# Side-chain replacements in a minibinder for a Fervidibacillus iron-sulfur cluster assembly protein

The starting design is a 94-residue minibinder that lays two helices against an iron-sulfur cluster assembly protein from Fervidibacillus. All structures and binding effects described here are computed, not measured.

Target sequence: MKIIERCYEELKYVFDPELAVNIVDLGLIDHIDLTDDHSVTVTMNVLEHTKKDDIACLVKGVKYALRFVDGIEKVKVNIVSNPSWTPERMNEQMKKQLIG

Starting design: MSRRERRRILAEAIAQIFVRLGKHMRRKGLERPPRELLEEALDPALDIYEYLASFDDELKEAMFNALRRDGDFGEEEARAILDYIVERLEELAQ

Modelled complex:
Amino acid sequence: MKIIERCYEELKYVFDPELAVNIVDLGLIDHIDLTDDHSVTVTMNVLEHTKKDDIACLVKGVKYALRFVDGIEKVKVNIVSNPSWTPERMNEQMKKQLIG
Amino acid sequence: MSRRERRRILAEAIAQIFVRLGKHMRRKGLERPPRELLEEALDPALDIYEYLASFDDELKEAMFNALRRDGDFGEEEARAILDYIVERLEELAQ
Repeated sequence: MKIIERCYEELKYVFDPELAVNIVDLGLIDHIDLTDDHSVTVTMNVLEHTKKDDIACLVKGVKYALRFVDGIEKVKVNIVSNPSWTPERMNEQMKKQLIG
Repeated sequence: MSRRERRRILAEAIAQIFVRLGKHMRRKGLERPPRELLEEALDPALDIYEYLASFDDELKEAMFNALRRDGDFGEEEARAILDYIVERLEELAQ
């Protein structure tokens, strides 16, 4: 399994605690880049109005989860608002559960 | 999604942090995580716990079952892990 695929696998165990949905299924992950053979940069959105403390908690959770991916020594997390998150970024099952 | 189901999912998410830690330790041939890694697991777990505010018996049962089912921990070990999680998070949240 490629390193990027293993990153997505681990990130399914990082949850948005307000919605009780993991951040991969919620569609928060924009993309993940391998930089410098052993460094990973996660570029992700947060939901509108997510508090600064909650953003910091998500970043901490991402960094913690990716420490279990062999071959990664450094994790950087970039929070972006462009492109903005939309409900269409969720998988269909999760969208039905959250939006109806 | 009901409040009851959301709480169950979050409690199970806490248990999964320790399931993943255990799985990775076994992959490396270790029976027990070092204390440092156990303590570090409490950080993300505490963030989730703050949304729960407390553990009732139903949530503890869900966590125990996740540890047994997904973590492949024996009954005694799963109970010890559950007790550790509950005690430490309740202590840290005070």

The binder's first helix covers the target's loop residues Phe15, Pro17 and Ala20 and reaches Tyr13, Tyr64 and Phe68. Its second helix follows the target helix bearing Cys57, Lys60, Tyr64 and Arg67. Each variant makes one replacement in the incumbent, the best design so far.

## 1. D47S

The model suggests that D47S raises affinity for the target. The binder's Asp47 packs against the target's Cys57 and forms a salt bridge with Lys60; the smaller, neutral serine keeps only the packing. Elsewhere, binder Lys28 pairs with target Asp70, and binder Leu37 meets target Tyr64. Giving up the bridge may let the helices settle more favorably. This variant becomes the incumbent.

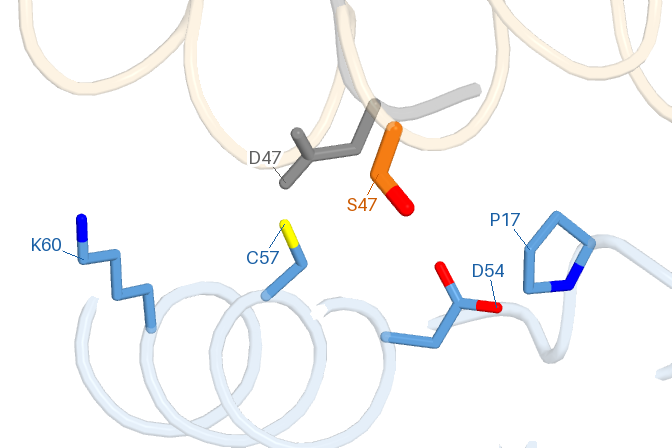
D47S beside the target's Cys57 and Lys60, with the old side chain gray, the new one orange and target residues blue. The close-ups each come from a single predicted structure, whose polar contacts are dashed; the discussion ignores those that don't recur across predictions.

## 2. R20K

One would expect the R20K variant to bind about as tightly as the incumbent. Like the binder's Arg20, lysine pairs with the target's Glu10 and lies against Tyr13, though it touches Ala65 instead of Phe68. The recently gained Lys28 and Leu37 contacts disappear without evident cost. Arginine stays.

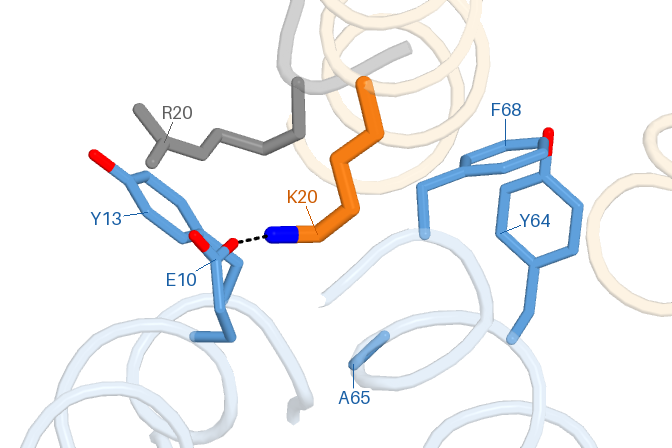
R20K with the target's Glu10, Tyr13, Ala65 and Phe68.

## 3. L37M

With L37M, the binder is expected to bind about as tightly as before. Its Leu37 rests on the target's Tyr64 and Arg67, whereas methionine rests on Arg67 and Phe68, with a backbone hydrogen bond to Tyr64. The two hydrophobic side chains seem interchangeable, and leucine is retained.

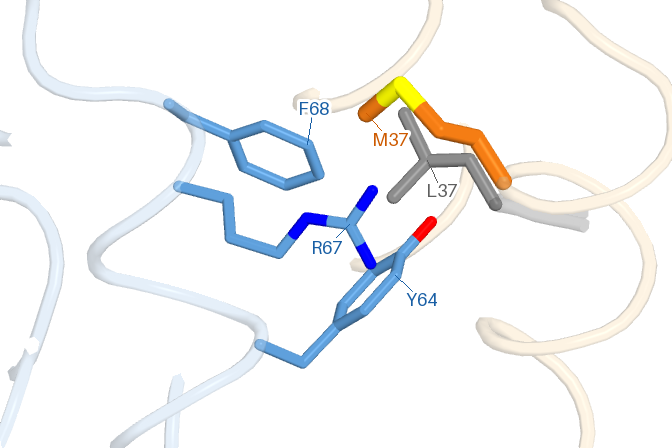
L37M with the target's Tyr64, Arg67 and Phe68.

## 4. R20Y

Carrying R20Y, the design is probably a much weaker binder than the incumbent. Tyrosine packs against the target's Tyr13, Ala65 and Phe68 but makes no polar contact with Glu10. A bulky, largely nonpolar ring may be a poor neighbor for that carboxylate. The replacement is discarded.

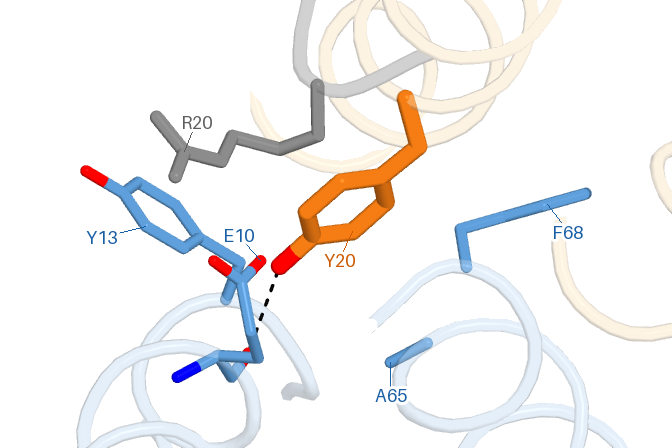
R20Y with the target's Glu10, Tyr13, Ala65 and Phe68.

## 5. R20H

The model suggests that R20H leaves affinity roughly where it was. Histidine touches the same target residues as tyrosine, but also hydrogen-bonds to Glu10, while contacts along the target loop rearrange. A ring thus seems acceptable if it is sufficiently polar. The incumbent stands.

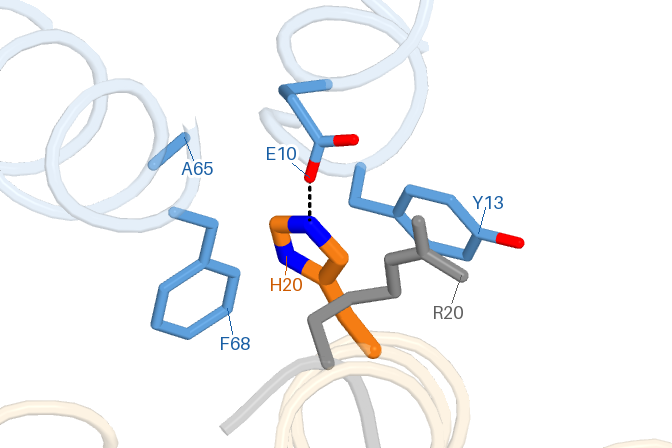
R20H with the target's Glu10, Tyr13, Ala65 and Phe68.

## 6. R20V

The R20V variant would be expected to bind far more weakly than the incumbent. Valine keeps only the contact with the target's Phe68, losing Glu10 and Tyr13, and the binder shifts position. A short, branched hydrocarbon probably suits neither this partly polar site nor the helix itself. It is not adopted.

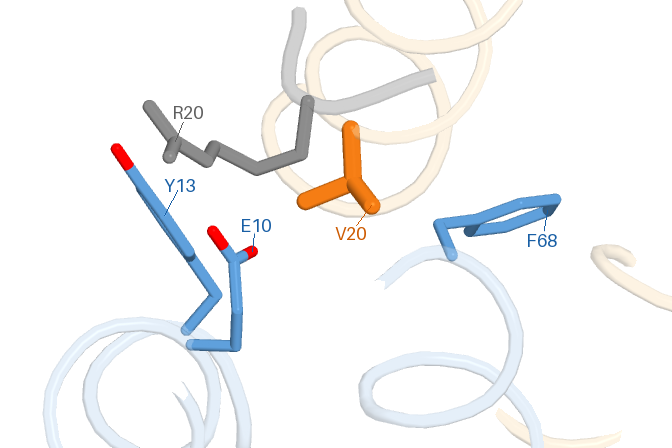
R20V with the target's Glu10, Tyr13 and Phe68.

## 7. L10F

With L10F, the binder is expected to bind much less tightly. Phenylalanine meets the target's Pro17 and Ala20 just as the binder's Leu10 does, so the local contacts do not explain the drop. Distant contacts from binder Arg20, Lys28 and Leu37 vanish, perhaps because the larger ring nudges the binder out of place. Leucine remains.

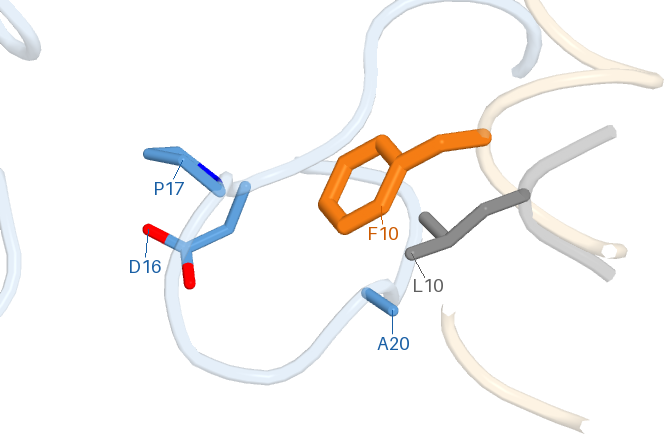
L10F with the target's Asp16, Pro17 and Ala20.

## 8. P44Y

Carrying P44Y, the design is probably a stronger binder than the incumbent. The binder's Pro44 only grazes the target's Gly61, whereas tyrosine lies against Lys60, Gly61 and Tyr64. Glycine has no side chain, so the ring plausibly fills a hollow; removing proline may also steady the helix.

Binder Ile17 gains a backbone hydrogen bond to target Tyr64, and binder Tyr51 one to the backbone of target Asp54, although binder Arg27 loses its bond to the backbone of target Phe68. The new incumbent carries D47S and P44Y.

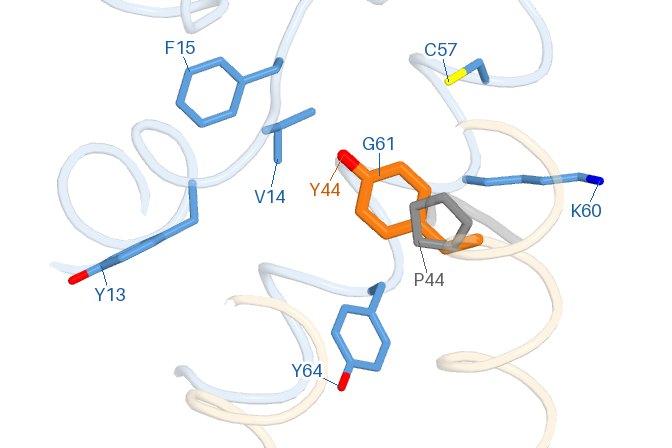
P44Y with the target's Lys60, Gly61 and Tyr64.

## 9. R20E

The model suggests that R20E leaves affinity about unchanged. Glutamate still touches the target's Phe68, but loses Tyr13 and places a like charge near Glu10. The contacts do not explain this tolerance, though it implies that the salt bridge is dispensable, at least with Tyr44 in the binder. Arginine is kept.

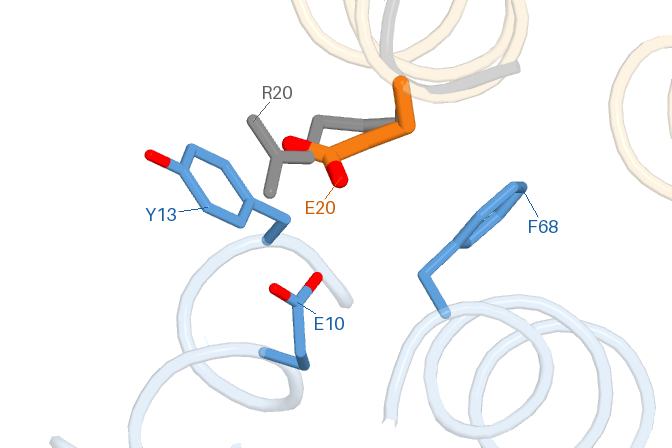
R20E with the target's Glu10, Tyr13 and Phe68.

## 10. Y51H

One would expect the Y51H variant to match the incumbent in affinity. The binder's Tyr51 packs against the target's Pro17 and Glu18 and hydrogen-bonds to Asp54. Histidine loses Glu18 and the Asp54 backbone, but keeps the other Asp54 bond and the Pro17 packing, adding a bond to the Pro17 backbone. Either hydrogen-bonding ring appears adequate, and tyrosine stays.

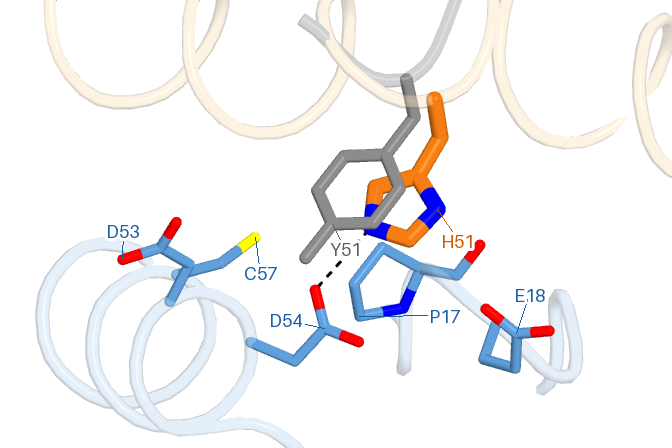
Y51H with the target's Pro17, Glu18 and Asp54.

## 11. R27F

With R27F, the binder is expected to hold the target about as tightly. Its Arg27 now only brushes the target's Phe68, and phenylalanine only brushes Asp70. The position seems too peripheral for a ring to help, so the incumbent is unchanged.

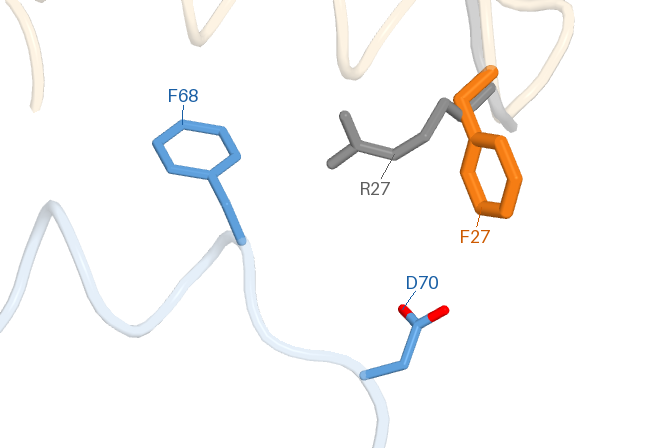
R27F with the target's Phe68 and Asp70.

## 12. E36Q

Carrying E36Q, the design probably binds no differently from the incumbent. The binder's Glu36 forms a salt bridge with the target's Arg67, while neutral glutamine makes no lasting contact. Binder Glu40 also pairs with Arg67, which may make the lost bridge redundant. Glutamate remains.

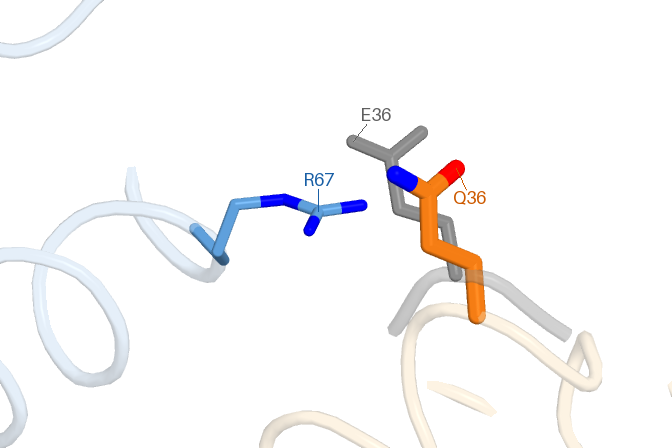
E36Q with the target's Arg67.

## 13. I48R

The model suggests that I48R lowers affinity. The binder's Ile48 scarcely reaches the target's Cys57; arginine extends to Pro17 and hydrogen-bonds to the Phe15 backbone. Meanwhile, binder Tyr51 loses its bond to the target's Asp54 backbone. The new contacts may not repay the cost of confining a long, charged side chain. Isoleucine is retained.

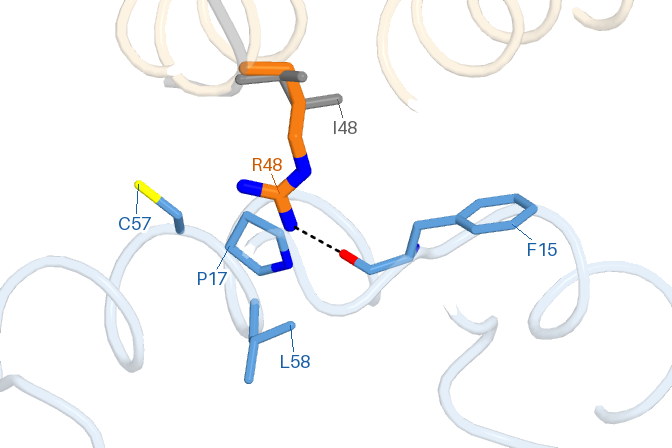
I48R with the target's Phe15, Pro17 and Cys57.

## 14. R27D

The R27D variant would be expected to bind about as tightly as the incumbent. Aspartate gives up arginine's faint touch on the target's Phe68, and binder Tyr51 loses target Glu18. With basic, aromatic and acidic residues faring alike, position 27 appears to contribute little. Arginine stays.

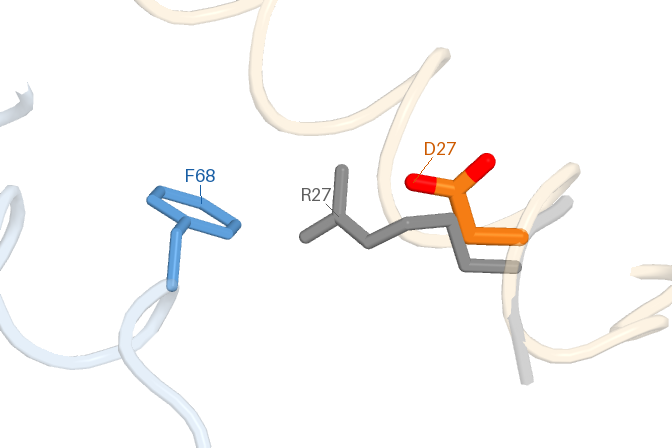
R27D with the target's Phe68.

## 15. I17K

With I17K, the binder is expected to bind far less tightly. Lysine preserves the packing and backbone hydrogen bond that the binder's Ile17 makes with the target's Tyr64, and adds a bond to the Tyr13 backbone. However, binder Leu37 and Tyr44 both lose contact with that tyrosine at target position 64. An unpaired charge probably disrupts this hydrophobic cluster, and the variant is set aside.

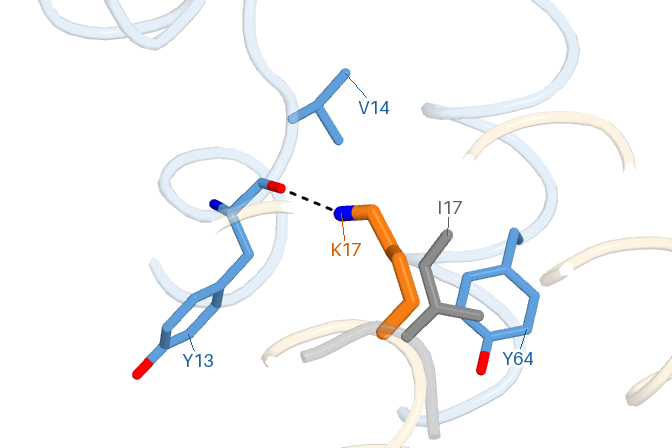
I17K with the target's Tyr13, Val14 and Tyr64.

## 16. E40D

Carrying E40D, the design is probably as strong a binder as the incumbent. Aspartate is shorter than the binder's Glu40 but keeps the salt bridge with the target's Arg67, whose flexibility may absorb the difference. Glutamate is kept.

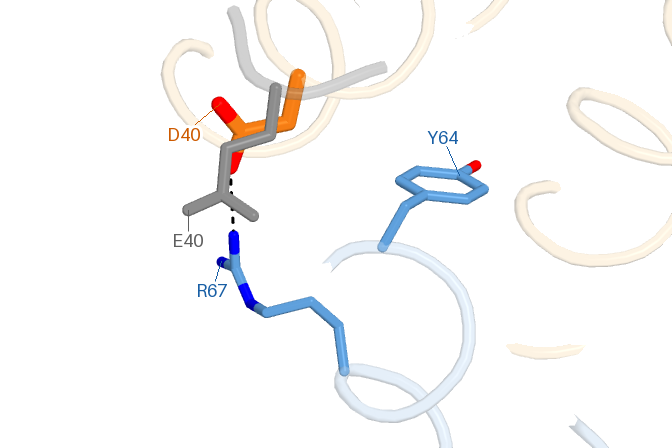
E40D with the target's Tyr64 and Arg67.

## What the target asks of a binder

The best design combines D47S and P44Y. It is predicted to bind far better than the starting design, with a confidently modelled interface.

Final design: MSRRERRRILAEAIAQIFVRLGKHMRRKGLERPPRELLEEALDYALSIYEYLASFDDELKEAMFNALRRDGDFGEEEARAILDYIVERLEELAQ

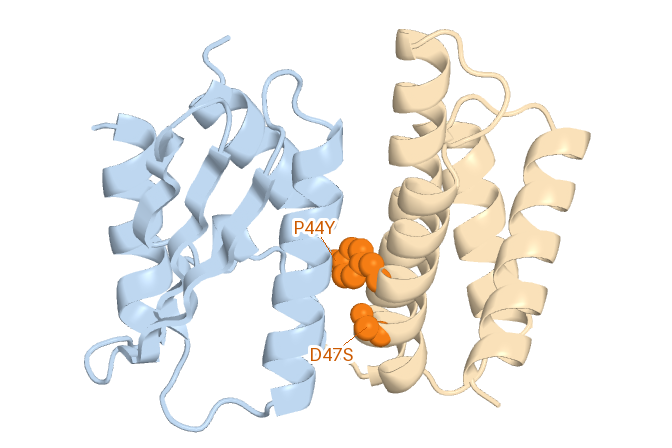
The final complex, with the target pale blue, the binder pale orange and the replaced side chains, Tyr44 and Ser47, as orange spheres.

The predictions favor a hydrophobic cluster around the target's Tyr64: isoleucine at binder position 17, leucine or methionine at 37, and tyrosine at 44, covering target Gly61. They favor small, neutral serine over aspartate at 47, and leucine at 10 against the target loop. Binder position 51 accepts either tyrosine or histidine between the target's Pro17 and Asp54.

Binder position 20 appears to need a strongly polar side chain, of either charge or none. At the rim, position 27 is permissive, 36 can lose its charge, and 40 takes either acid. The predictions disfavor lysine at 17, arginine at 48, phenylalanine at 10, and valine or tyrosine at 20. Overall, they reward well-fitted packing more than individual salt bridges.